The binder covers a patch of beta strands and flanking loops on an Hcp family type VI secretion system effector from Aquincola. One side of the patch is a loop rich in alanine and glycine, which offers small nonpolar surfaces and accessible backbone. On the other, the strands present arginines alongside acidic residues.

Target sequence: MAKGDMHLRIEGKSTGAIRGESNVASHIGEIEVKEWSWGMAAASGLGGAGTASRAALSELRLTKGVDSASTALMAVMRNNEQIKKAVLSVRKSGGAPAIDYLQVTIERGRITAFDIGTESPDSPVLVERIAIAFEKIDVTYSAQDEKGAKKAASSFSAEITG

Starting design, a 64-residue minibinder: MSLEEKIREAARKYGVDPEELRRFVERKAEEGDPYLLELMDDEFDHLEQFRAYVEWYYVVPRRR

Modelled complex:
Amino acid sequence: MAKGDMHLRIEGKSTGAIRGESNVASHIGEIEVKEWSWGMAAASGLGGAGTASRAALSELRLTKGVDSASTALMAVMRNNEQIKKAVLSVRKSGGAPAIDYLQVTIERGRITAFDIGTESPDSPVLVERIAIAFEKIDVTYSAQDEKGAKKAASSFSAEITG
Amino acid sequence: MSLEEKIREAARKYGVDPEELRRFVERKAEEGDPYLLELMDDEFDHLEQFRAYVEWYYVVPRRR
């Protein structure tokens, strides 16, 4: 993934929009994301596809650089503030026009982990890692035609209460 | 693969003390993380997801 291809828009229930430093069109003021992951796991003998009650969902896990959002996110976690909504957007590397082909939206979340440090013992680059638990997730995939226009989208949703 | 085998494999891969890793995993399970509880299931492997979980929540924070 090239720099500037992944962005997080995040809104705290009390804090409101938590702004980063991105200058990428359509993502101005969002948080640039370096890495992320999310997944589900279920007992294979129970056939978890299509039944949210059987699959356990991971938290949304993200890595970012230090930016203007950092101290607000520290406060959100320290105060256990609910995250009303967060949208992770992924665009195709090097595309023109670039569209977001994958969007992950979580609702009613909480930051459960925050740490900051150097990327590795040999690097002066600082990274922050954030895990966000949530009650609802939506994942949307959008294909793009040969002219760069957005094609039909497909989506997945799950809502959990525990 | 048993939970003990998963712990030993992850500890070997990331060069960490398997007993300290075991205590971490057990503590996280006691906190009620349903995703981790599923990854700990002896009946199904989940080894790659278990290793990624360990790397993200245990290994990386202690390496910096």

All structures and outcomes here come from computation, not from laboratory measurement.

At the start, binder helix 3 and the loop after it lie along target Met40 to Gly45. Helix 4 crosses the strands at target Glu59, Arg61 and Arg129, and the tail reaches target Asp115 and Pro121. Each candidate is made from, and compared with, the working design, meaning the best so far. Residues belong to the binder unless marked as the target's.

## Candidate 1

Phe44 to Trp, His46 to Asn and Tyr57 to Phe together rank far worse. In the working design, Phe44 rests on target Ala43 to Gly45, His46 hydrogen-bonds to the backbone of target Ala42, and Tyr57 bonds to target Glu59. Phenylalanine lacks the hydroxyl for that last bond, but the candidate has no reliable pose, so the cause stays open.

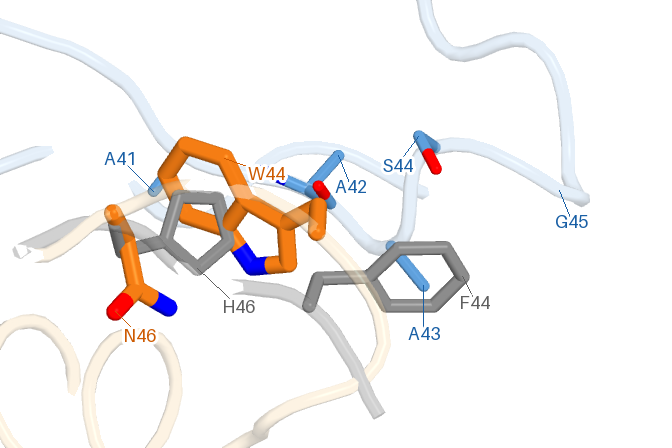
Phe44 to Trp and His46 to Asn are overlaid on the earlier pose by target Ala41 to Gly45, with old side chains gray, new ones orange and target residues blue. Here and below, any dashes link polar atoms that lie close in one sampled model; a bond that most other predictions lack is treated as absent in the text.

## Candidate 2

With Glu38 to Ile, Tyr57 to Leu and Arg63 to Gln, the binder is predicted to bind much more weakly. Glu38 on helix 3 originally bonds to the backbone of target Ala43, Tyr57 lies against target Arg61 and Ala131, and Arg63 meets target Pro121. Leucine removes both ring and hydroxyl from position 57, a plausible cost, though the new contacts are too uncertain to read.

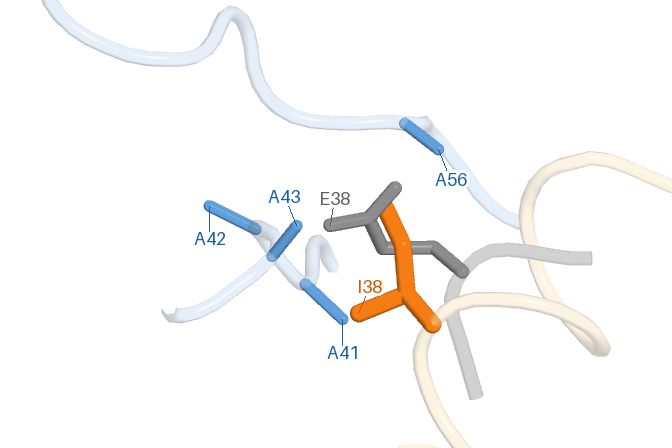
Glu38 to Ile is shown with target Ala41, Ala42, Ala43 and Ala56.

## Candidate 3

Glu38 to Asp alone is a predicted loss. Glutamate leans on target Ala41 and Ala42 while reaching the backbone beyond them. The candidate cannot be placed with confidence, but aspartate keeps the charge on a shorter stem, which probably leaves less nonpolar surface for these alanines.

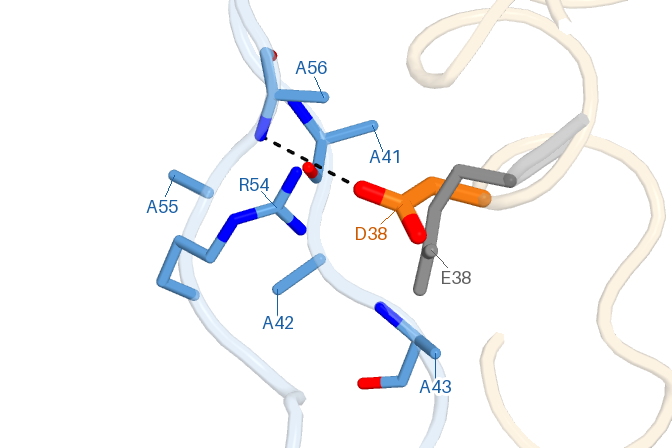
Glu38 to Asp appears among target Ala41 to Ala43 and Arg54 to Ala56.

## Candidate 4

Tyr35 to Phe, Phe44 to Met and Arg64 to Glu are predicted to destabilize the complex greatly. Tyr35 on helix 3 normally nestles among target Met40, Ala41, Leu57 and Ser58, and Arg64 forms a salt bridge with target Asp115. The edits remove a hydroxyl, take a ring off the target loop and reverse the bridging charge. Without a dependable model of the complex, their effects cannot be traced.

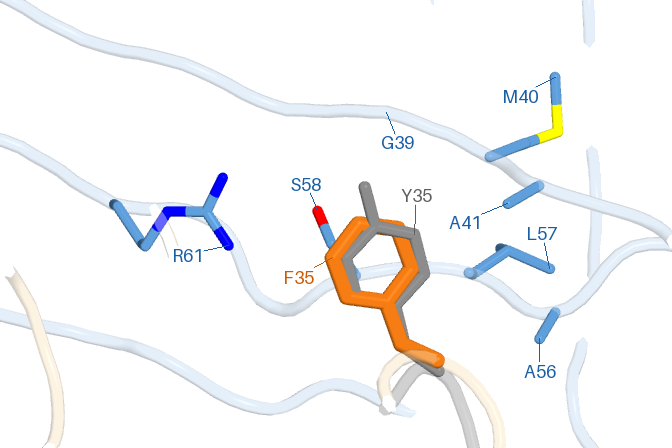
Tyr35 to Phe is drawn with target Met40, Ala41, Leu57 and Ser58.

## Candidate 5

Pro61 to Glu is predicted to bind worse. The proline, at the end of helix 4, sits against target Arg129. A glutamate might seem a natural partner for that arginine, but target Asp115 is also nearby. Repulsion or an altered helix end could be responsible, and no trustworthy pose emerges to decide between them.

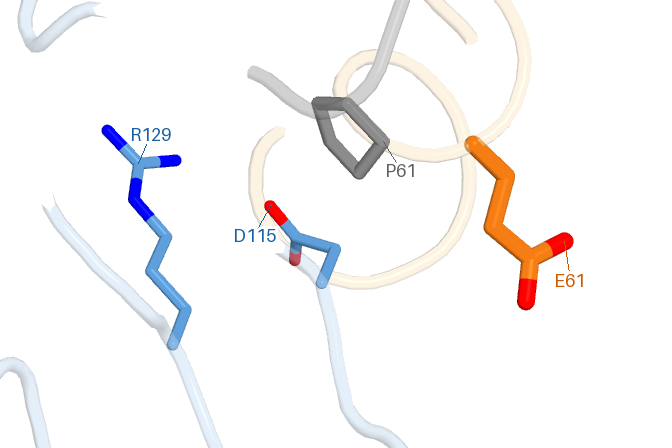
Pro61 to Glu is shown beside target Asp115 and Arg129.

## Candidate 6

Glu38 to Ala, His46 to Ile and Arg64 to Ser rank about level with the working design and are not kept. Ala38 still touches target Ala41 and Ala42 but makes no backbone hydrogen bond. Ile46 has no lasting contact, and Ser64 gives up the salt bridge and only grazes target Pro121. Those polar contacts appear dispensable, although shifts elsewhere, such as Tyr35 reaching target Ala56, may compensate.

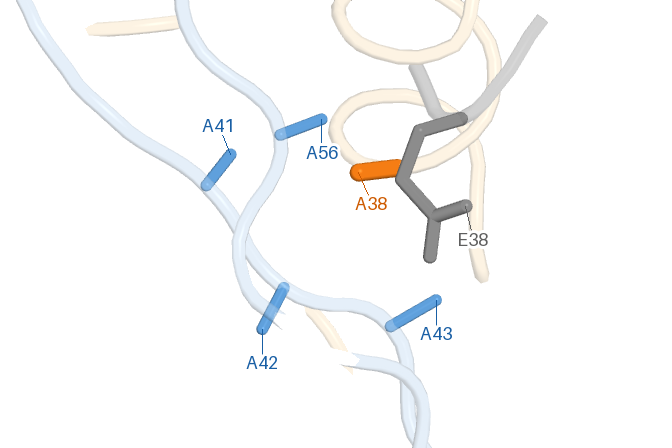
Glu38 to Ala appears with target Ala41 to Ala43 and Ala56.

## Candidate 7

Glu38 to Phe, Arg63 to Leu and Arg64 to Asn bring a large predicted loss. The tail loses the arginines that meet target Pro121 and Asp115, and position 38 gains a ring beside the target's alanine loop. That ring may be too bulky, but the binder's placement is uncertain and the edits are not separated.

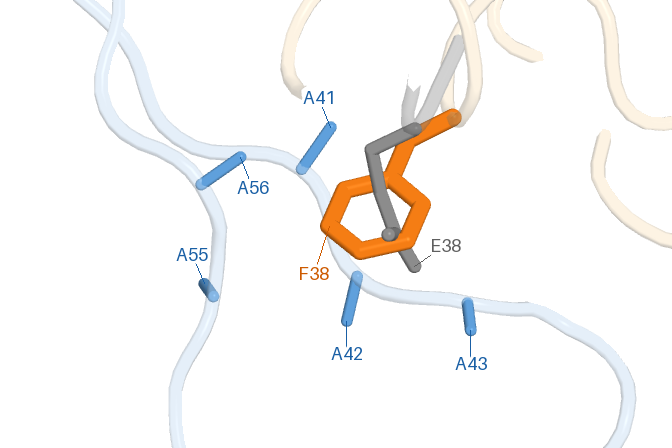
Glu38 to Phe is drawn near target Ala41 to Ala43, Ala55 and Ala56.

## Candidate 8

The combination of Lys13 to Tyr, Phe44 to Asp and Trp56 to Glu ranks far worse. Lys13, on helix 1, has no regular target contact, whereas Phe44 covers the target loop and Trp56, on helix 4, lies against target Arg61 and Arg129. Exchanging two interface rings for acids may remove too much packing, though there is no credible pose to confirm it.

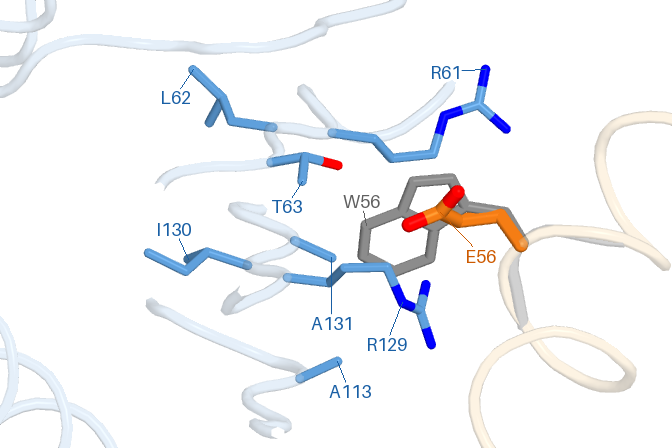
Trp56 to Glu is overlaid on the earlier pose near target Arg61 and Arg129 to Ala131.

## Candidate 9

Pro34 to Ser, Tyr35 to Lys and Gln49 to Pro are predicted to bind far worse. Pro34 only brushes target Ala56, but Tyr35 packs broadly and Gln49 hydrogen-bonds to the backbone of target Met40. The new arrangement is unresolved. Losing the ring could matter, as could a proline that cannot donate glutamine's bond and may distort helix 4.

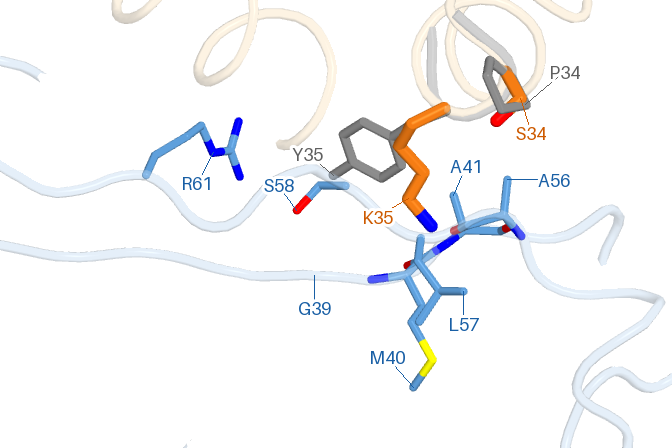
Tyr35 to Lys and Pro34 to Ser are laid onto the earlier pose by target Met40, Ala41 and Ala56 to Ser58.

## Candidate 10

His46 to Ala, Trp56 to Glu and Val60 to Lys are predicted to destabilize the complex severely. They remove the histidine that bonds to target Ala42 and the ring against the target arginines, and put a positive charge where valine touches target Arg129. Lost packing and repulsion are both possible, but the modelled placement is too doubtful to tell.

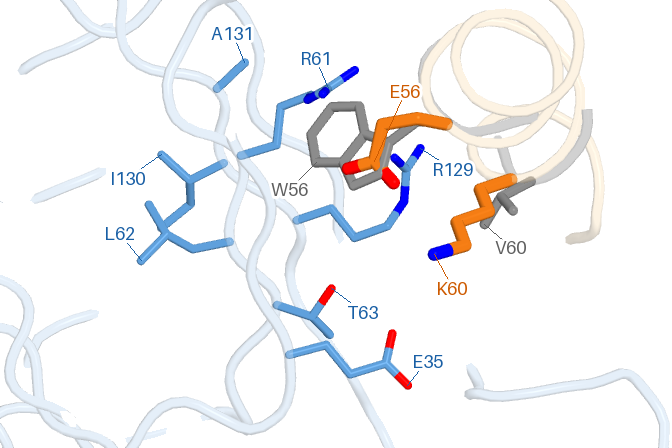
Trp56 to Glu and Val60 to Lys are superposed on the earlier pose with target Arg61 and Arg129.

## Candidate 11

Glu38 to Val is predicted to bind more tightly, and this becomes the working design. Valine gives up the backbone hydrogen bond and packs against target Ala41, Ala42 and Ala43. A compact nonpolar side chain seems to suit these alanines, consistent with the loss for aspartate and the tolerance of alanine. Isoleucine and phenylalanine may be too large, or their companion edits may explain their poor ranks.

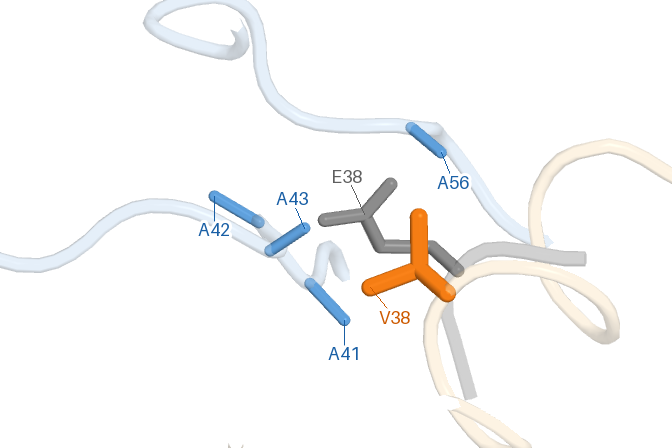
Glu38 to Val is shown with target Ala41 to Ala43 and Ala56.

## Candidate 12

Phe44 to Asp, Trp56 to Phe and Val60 to Ala give a predicted gain, and all are carried forward. Asp44 keeps the packing on target Ala43 and Ser44 and adds hydrogen bonds to that serine's side chain and backbone. Phe56 stays against target Arg61, Arg129 and Ile130, but loses tryptophan's contact with target Ala131 and the backbone bond to target Arg129. Ala60 still touches that arginine, Pro61 shifts from it to target Asp115, and Tyr57 picks up target Ala131.

The new hydrogen bonds are an attractive explanation, though no edit is isolated. The result also suggests that Asp44 alone does not account for candidate 8.

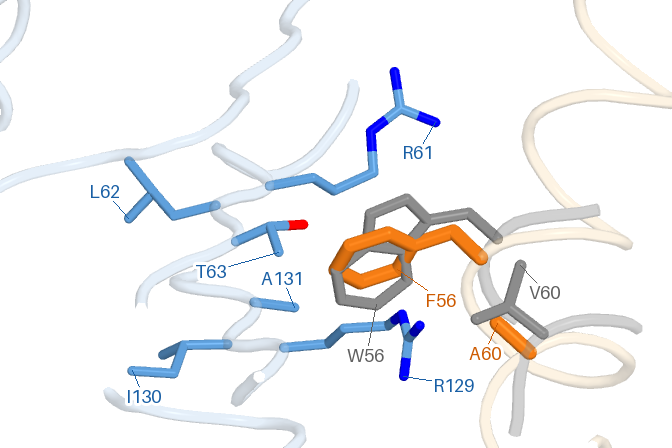
Trp56 to Phe and Val60 to Ala appear with target Arg61 and Arg129 to Ala131.

## Candidate 13

Phe56 to Glu is predicted to bind far more weakly. Glutamate retains contact with target Arg61 but loses target Arg129 and Ile130, and forms no salt bridge. These arginines apparently serve as a packing surface, their long stems and flat ends suiting a ring better than an opposite charge. Glu56 may likewise contribute to the losses in candidates 8 and 10.

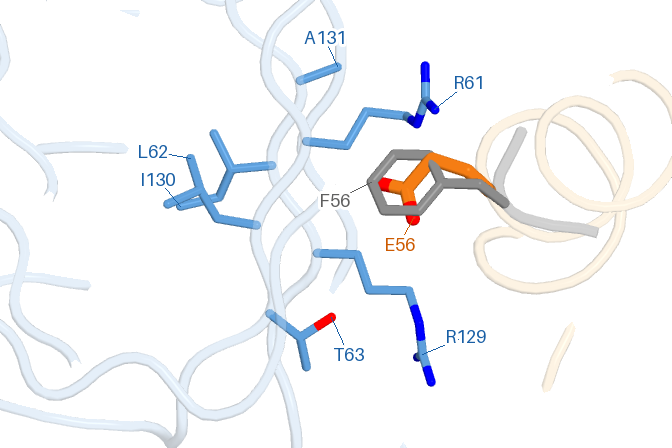
Phe56 to Glu is drawn with target Arg61, Arg129 and Ile130.

## Candidate 14

With Tyr35 to Glu, Ala60 to Leu and Pro61 to Val, the design ranks worse. Glu35 gains a salt bridge with target Arg61 and keeps target Ser58, but leaves target Met40, Ala41, Ala56 and Leu57. Leu60 and Val61 keep their predecessors' partners. The likeliest reading is that an ion pair does not repay the tyrosine's broad packing.

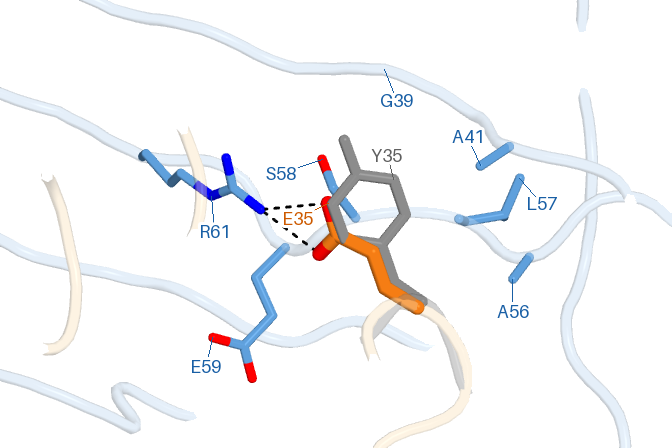
Tyr35 to Glu is shown among target Ala41, Ala56 to Glu59 and Arg61.

## Candidate 15

Tyr35 to Val, Glu43 to Asp and Phe56 to Trp produce a large predicted loss. Val35 reaches only target Ser58. In the binder's loop, Asp43 loses glutamate's contact with target Gly47, and neighboring Asp44 loses its packing and its bond to the backbone of target Ser44. Trp56 restores the backbone bond to target Arg129. Since earlier working designs carry tryptophan, suspicion falls more on the other two edits.

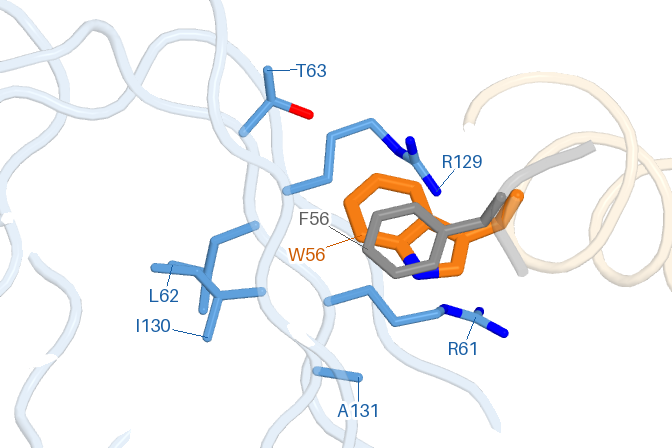
Phe56 to Trp appears beside target Arg61, Leu62 and Arg129.

## Candidate 16

Arg64 to Met leaves predicted binding essentially unchanged, so arginine stays. Methionine still lies on target Gly117 but lacks the salt bridge with target Asp115 and the bond to the backbone of target Ile116. It also removes a positive charge close to target Arg129. Lost attraction and relieved repulsion may cancel, or this terminal residue may simply contribute little.

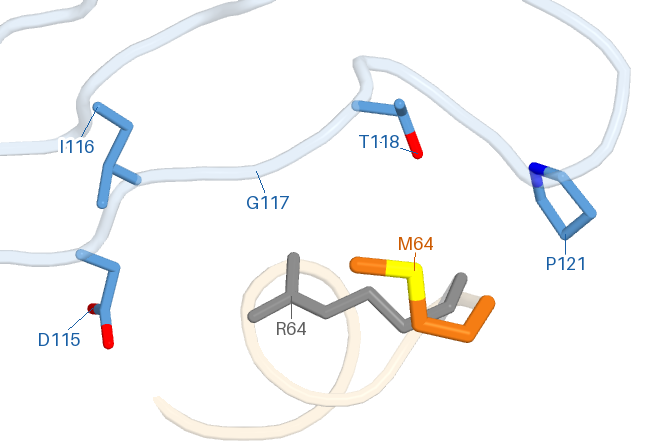
Arg64 to Met is drawn with target Asp115 to Thr118 and Pro121.

## Candidate 17

Pro34 to Leu, Ala60 to Phe and Arg63 to Met are predicted to stabilize the complex and join the working design. The packing partners stay the same: Leu34 skims target Ala56, Phe60 rests on target Arg129, and Met63 meets target Pro121. Methionine removes a like charge near that arginine, and phenylalanine offers it a broader face. Either could help, while the contacts reveal no role for Leu34.

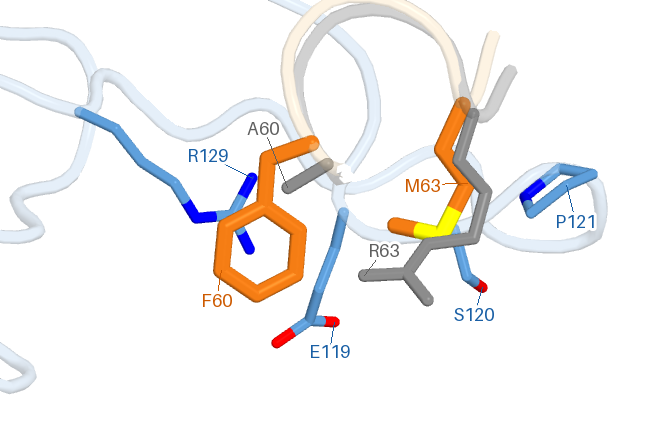
Arg63 to Met and Ala60 to Phe are shown with target Glu119 to Pro121 and Arg129.

## The resulting design

Candidate 17 is the best overall, ranking far better than the start with a confidently predicted interface. It carries Pro34 to Leu, Glu38 to Val, Phe44 to Asp, Trp56 to Phe, Val60 to Phe (by way of alanine) and Arg63 to Met.

Final sequence: MSLEEKIREAARKYGVDPEELRRFVERKAEEGDLYLLVLMDDEDDHLEQFRAYVEFYYVFPRMR

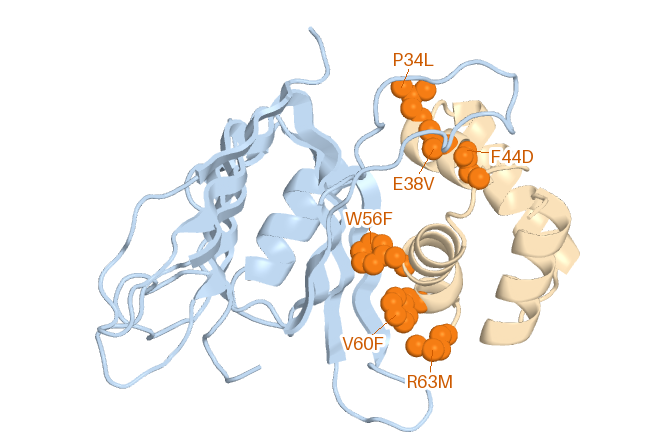
The whole final complex shows the target in pale blue and the binder in pale orange, with side chains that differ from the start as orange spheres.

## What the predictions favor

Along the target's alanine-rich loop, the predictions favor tyrosine at binder position 35, spanning target Met40, Ala41 and Ala56 to Ser58, and a compact nonpolar residue at 38. Valine there is the only gain shown by a single edit. Polar side chains fit where they find hydrogen-bond partners, as Asp44 does with target Ser44 and Gln49 with the backbone of target Met40.

Over the strands, they favor an aromatic ring at 56 against target Arg61 and Arg129. Tyr57, bonded to target Glu59, also looks worth keeping, and Phe60 and Met63 appear to suit target Arg129 and Pro121, though that evidence comes from combined edits. Position 64 tolerates the loss of its salt bridge.

The predictions argue most directly against glutamate at 56 or 61 and aspartate at 38, and less directly against replacing either interface tyrosine or putting a bulky residue at 38. Despite its prominent arginines, this surface is predicted to reward close nonpolar and aromatic packing more than acids placed beside them.